A nanobody against a DUF2203 protein

Our target was a DUF2203 domain-containing protein from an Elusimicrobiota bacterium, possibly just one domain of it. The site spanned a helical surface and the neighboring strands and loops.

The target sequence: MRYFSVKEAEALIGDLEEIFARARALRDQAEKKAQNVRALEEADTDPASAALERGQLMFLANGINECLGQVAALGAVPKGLDPALVDFPHRLDGREVYLCWSAGEKNISHYHGIEEGFGGRTPLPKKKAAS

The starting nanobody: QVQLQESGGGLVQAGGSLRLSCAASGSISDILLAGWYRQAPGKQREFVAISLESKIIYAGSVKGRFTISRDNAKNTVYLQMNSLEPEDTAVYYCNVFLDADSYWGQGTQVTVSA

All structures and outcomes were computed rather than measured, with effects on binding inferred from models of the complex. Residues are numbered sequentially along each chain, not by an antibody scheme. Every mutation was in the nanobody, and each candidate was compared with the baseline, the best design up to that point.

We began in CDR1 with S29K and L32R, which were predicted to diminish binding sharply. S29 had only grazed the target's K79, while L32 lay against its L68, P78, K79 and G80. The mutant could not be placed reliably. Positive charges near a lysine and a largely nonpolar patch may have been unwelcome, though neither mutation was tested alone.

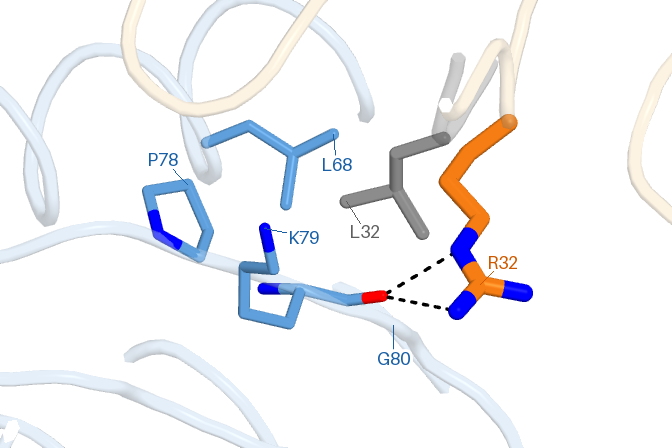
L32R beside the target's L68, P78, K79 and G80, with the old side chain gray, the new one orange and target residues blue. Here and below, any dashes link polar atoms that lie close in one sampled model; a bond that most other predictions lack is treated as absent in the text.

N95Y, in CDR3, was strongly disfavored by the calculation. N95 had made a hydrogen bond to the target's N65, and with tyrosine no dependable complex emerged. The ring was probably too bulky to stand in for a short amide.

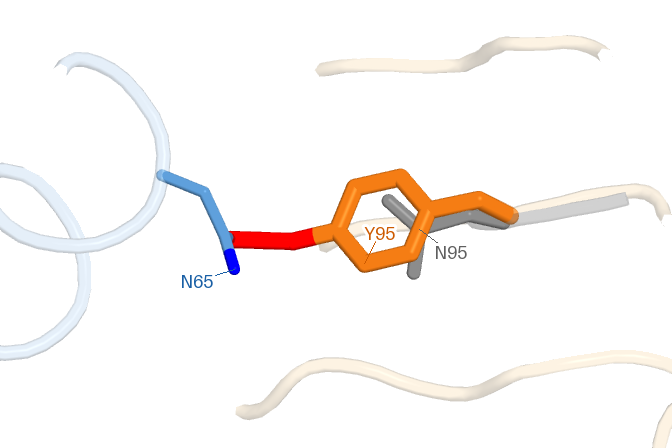
N95Y and the target's N65.

With E53M, in CDR2, predicted affinity decreased steeply. The nanobody's E53 had rested on the target's G80 and L81 and hydrogen-bonded to the backbone of L81 and D82. Methionine has similar reach but no carboxylate to accept those bonds, which may be why the binding mode became uncertain.

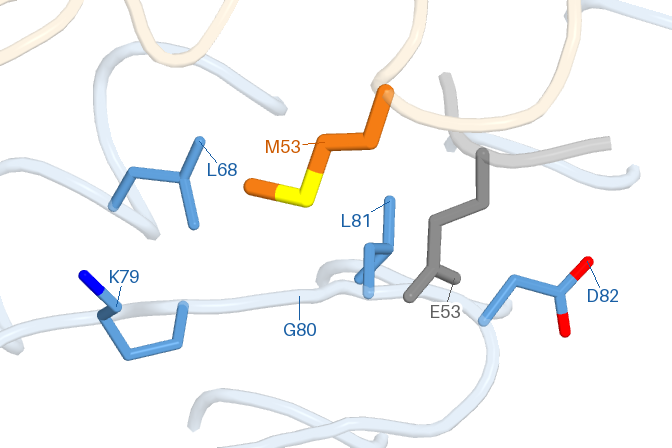
E53M near the target's G80, L81 and D82.

The candidate combining I28V and E53K was expected to be a much weaker binder, and it found no convincing placement. I28, in CDR1, had barely reached the target's I114. That made the lysine the likelier cause, since it cannot accept hydrogen bonds from the target's backbone as glutamate can.

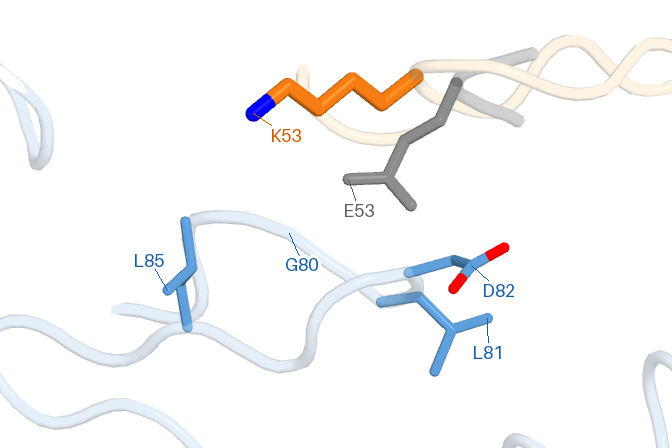
E53K near the target's G80, L81, D82 and L85.

L52M in CDR2 with F97W in CDR3 left predicted affinity about the same. Methionine kept leucine's contacts with the target's R27 and L81. Tryptophan kept phenylalanine's with L68, G69 and P78, and added A72. Elsewhere, the nanobody's S29 gained a hydrogen bond and D99 a salt bridge to the target's K79, but N95 and S102 lost their bonds to N65, and I50 left the target's A61. Gains and losses may have cancelled, and the baseline stood.

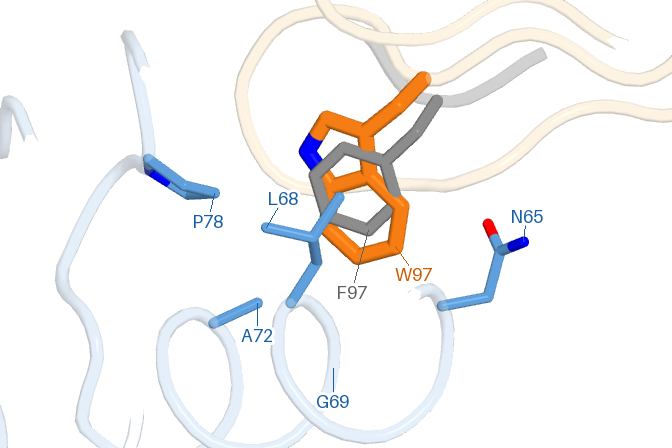
F97W among the target's N65, L68, G69, A72 and P78.

The calculation heavily disfavored L33S with I57P, giving no trustworthy complex. L33, in CDR1, had packed against the target's N65 and L68, and I57, in CDR2, against its A30 and E31. Serine offers little nonpolar surface and proline constrains the backbone, so either could have been responsible.

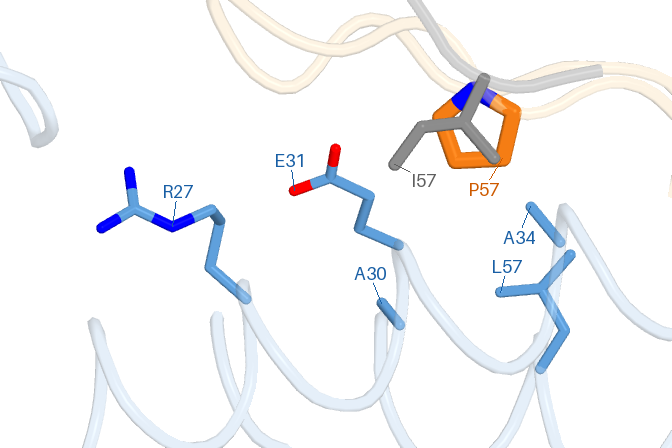
I57P near the target's R27, A30, E31 and A34.

E53I together with S102R was predicted to diminish binding greatly. Isoleucine could not reproduce glutamate's bonds to the target's L81 and D82 backbone, and a long arginine replaced the small CDR3 serine that had bonded to its N65. The model settled on no clear arrangement, leaving their separate effects unknown.

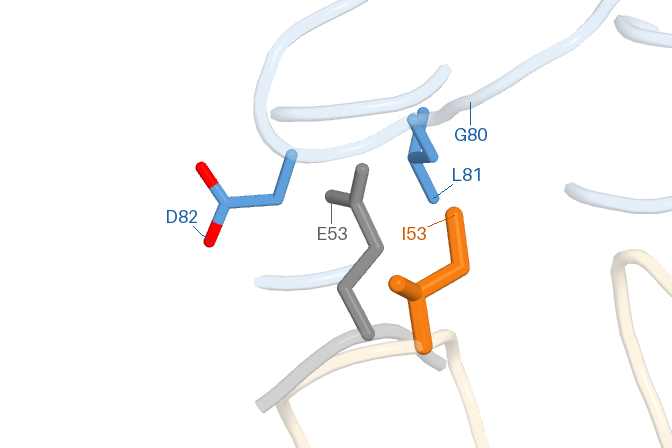
E53I beside the target's G80, L81 and D82.

For S29A with A100G, predicted affinity decreased. Position 29 still only brushed the target's K79. In CDR3, however, A100 had packed on the target's V77, whereas glycine merely skimmed A72, V77 and P78. Losing the methyl group and loosening the loop was a plausible, though unisolated, cause.

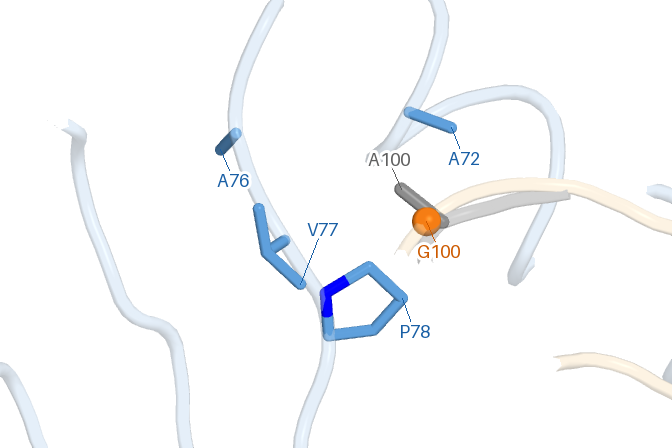
A100G beside the target's A72, A76, V77 and P78.

I57V alone was expected to be a far weaker binder. Valine is just one carbon short of the isoleucine that had lain on the target's A30 and E31, yet the complex could no longer be modelled with confidence. The contacts did not explain so large an effect.

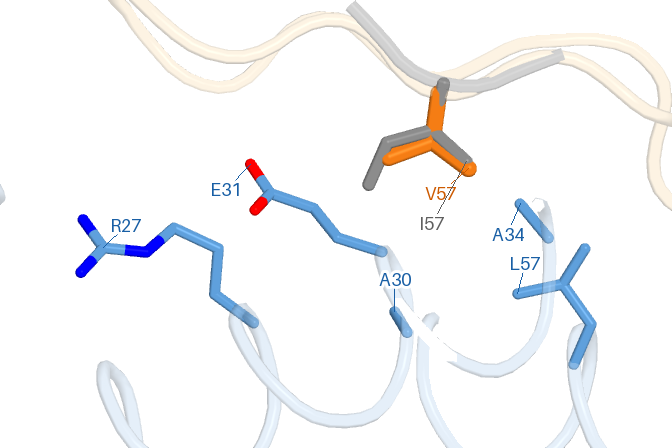
I57V near the target's R27, A30, E31 and A34.

L52I was predicted to boost binding and became the baseline. Leucine had touched the target's R27 and L81, while isoleucine touched I64 and L81. The nanobody's L33 also reached I64, although I50 lost the target's A61. Branching nearer the backbone may have suited this nonpolar patch better.

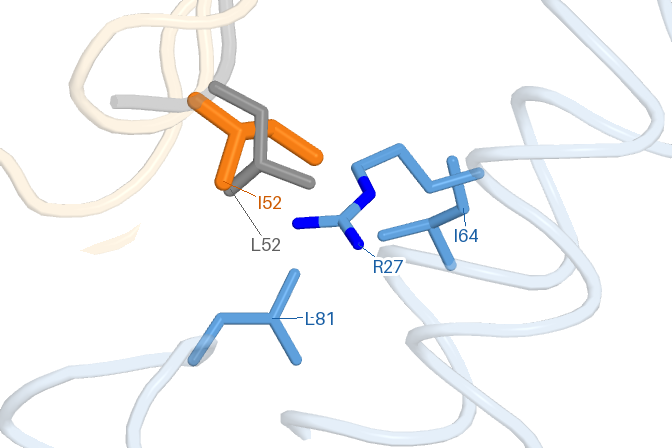
L52I with the target's R27, I64 and L81.

On that background, E53D with A100I was favored by the calculation, and both were carried forward. Aspartate preserved the packing on the target's G80 and L81 and the backbone bonds to L81 and D82. I100 retained the target's V77 and added A72, while I52 let go of I64. A shorter acid or a larger nonpolar group might each have helped, and the credit could not be divided.

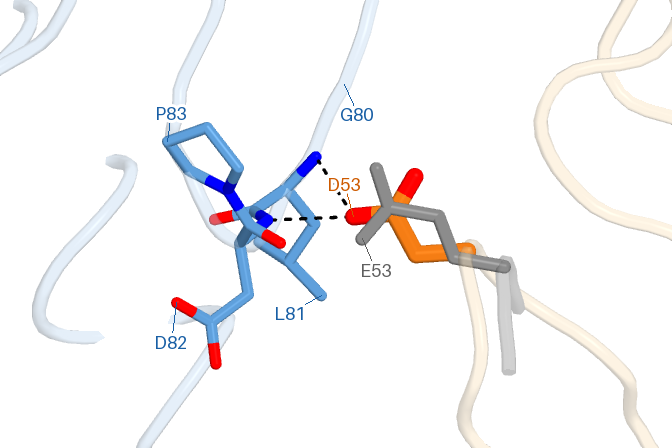
E53D beside the target's G80, L81, D82 and P83.

Next came L32F, for which predicted affinity decreased. The ring kept leucine's contacts with the target's L68, K79 and G80 but lost P78, and the neighboring L33 lost the target's I64. In this setting, the larger side chain seemed to unsettle the packing of CDR1.

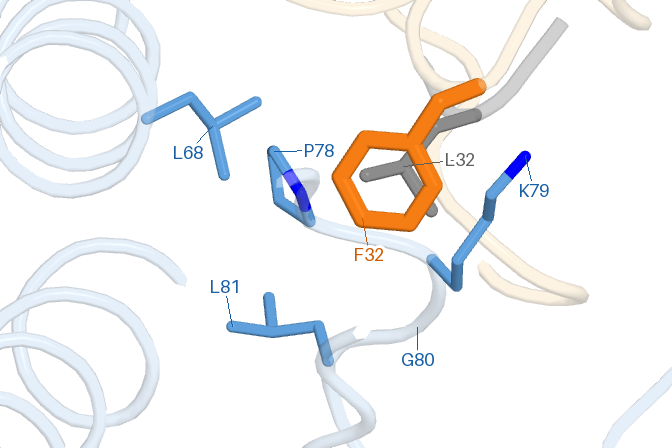
L32F against the target's L68, P78, K79, G80 and L81.

D53R with F97H was strongly disfavored by the calculation and yielded no credible complex. Arginine removed the carboxylate that had bonded to the target's L81 and D82 backbone, and histidine put a smaller, more polar ring where phenylalanine had covered its L68, G69 and P78. The loss of the acid could have been enough, so this said little about histidine.

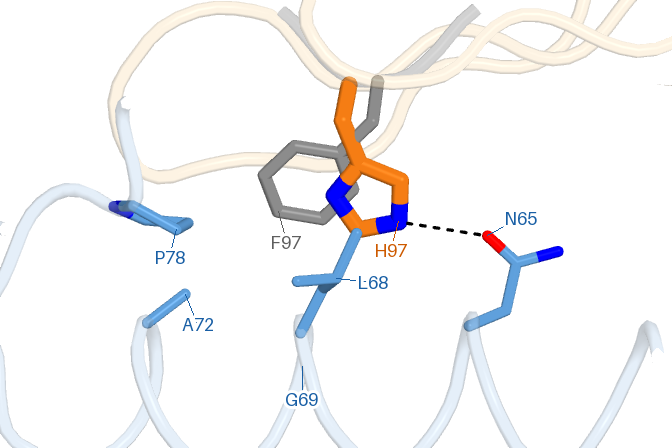
F97H near the target's N65, L68, G69, A72 and P78.

The pair L32P and L33V was predicted to diminish binding severely. Proline held the target's L68 and K79 but gave up P78 and G80, and valine held L68 but gave up I64 and N65. The nanobody's S102 also lost its bond to N65. The smaller residues apparently left this surface underfilled.

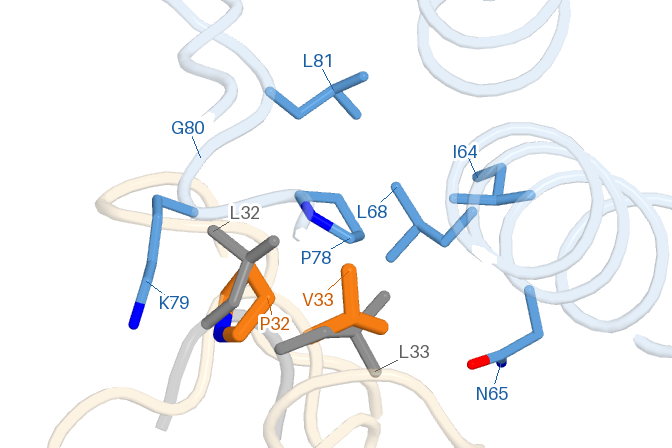
L32P and L33V facing the target's I64, N65, L68, P78, K79 and G80.

D99E, in CDR3, made essentially no difference to predicted affinity and was not kept. Both acids only grazed the target's V77 and P78, so the added length seemed to find nothing useful.

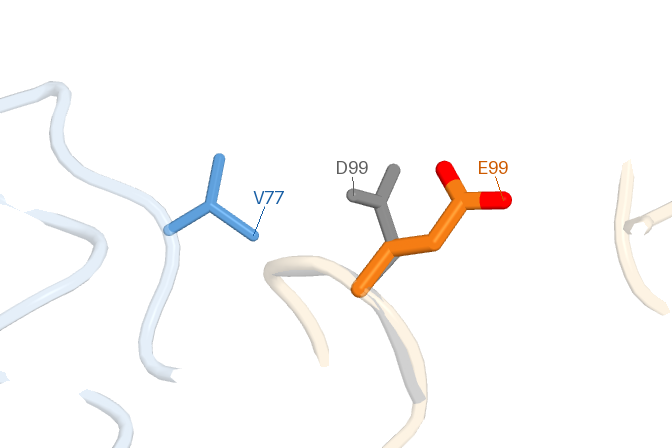
D99E near the target's V77.

When D99E was combined with S102G, the candidate was expected to be a weaker binder. E99 remained peripheral, while glycine lost serine's hydrogen bond to the target's N65 and made no steady contact. Since D99E alone had been neutral, S102G was the likely cause, through the missing hydroxyl or a more flexible backbone.

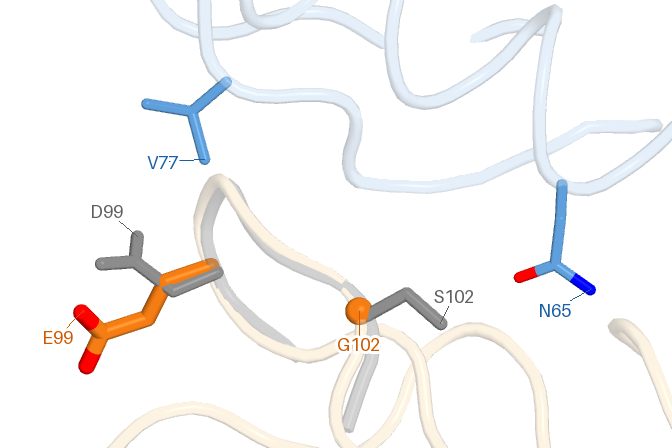
D99E and S102G with the target's N65 and V77.

With L32F and L33F together, predicted affinity increased, giving a new baseline. F32 covered the target's L68, P78, K79 and G80, and F33 its I64, N65 and L68, just as the leucines had. The nanobody's S29, I50 and I52 gained packing on the target's K79, A61 and R27 respectively, while I100 lost V77. Because L32F alone had been disfavored, F33 made the difference in this pairing, perhaps by seating the loop so that both rings fitted. It was never tried beside L32.

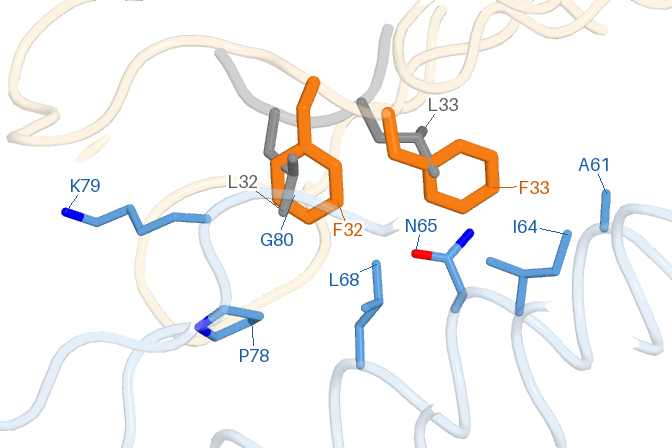
L32F and L33F against the target's I64, N65, L68, P78, K79 and G80.

From there, F32V was disfavored by the calculation. Valine kept the target's L68 and K79 but lost P78 and G80, and the nanobody's S29 no longer packed on K79. I100 regained the target's V77 and the framework's S61 formed a backbone hydrogen bond to its E41, evidently without compensating. Like proline, valine seemed too short to span the patch.

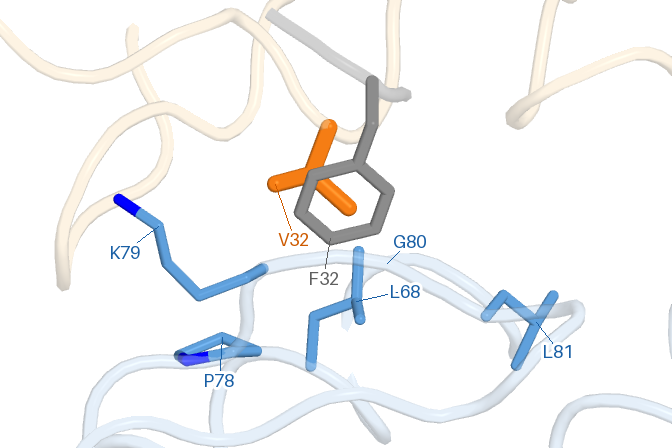
F32V beside the target's L68, P78, K79, G80 and L81.

The best design overall therefore carried L32F, L33F, L52I, E53D and A100I. It had a confidently modelled interface and was expected to be a much stronger binder than the starting nanobody.

Its sequence: QVQLQESGGGLVQAGGSLRLSCAASGSISDIFFAGWYRQAPGKQREFVAISIDSKIIYAGSVKGRFTISRDNAKNTVYLQMNSLEPEDTAVYYCNVFLDIDSYWGQGTQVTVSA

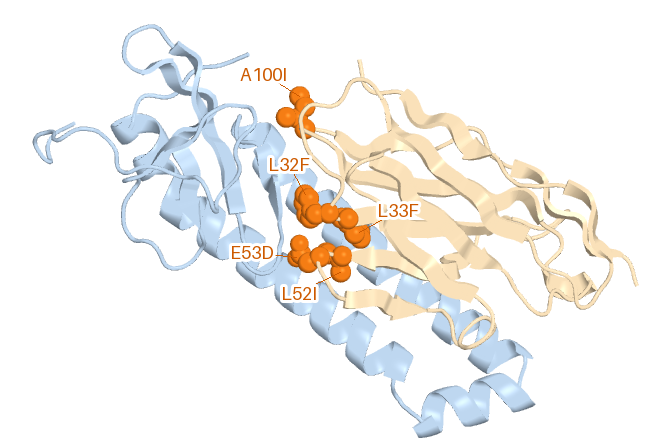
The whole final complex, with the target pale blue, the nanobody pale orange and side chains that differ from the start as orange spheres.

So what did this target want? The predictions favored substantial nonpolar side chains at nanobody positions 32 and 33, covering the target's I64, L68 and P78 to G80, with phenylalanine at 32 favored only alongside phenylalanine at 33. They favored an acid at 53 to meet the target's L81 and D82 backbone, and isoleucine at 52 and 57. In CDR3, they supported small polar residues at 95 and 102 facing the target's N65, an aromatic ring at 97 and, less certainly, isoleucine at 100. Position 99 accepted either acid.

Other contacts in the final model went untested, including framework Y37 and F47 on the target's M58, and salt bridges from the nanobody's E46 and K55 to the target's R54 and E31.

The predictions argued against giving up the acid at 53, shortening 32 or 57, putting tyrosine at 95 or reducing 102 to glycine. Smaller residues at 33 or 100 and added positive charges also fared poorly, although only in combination with other mutations.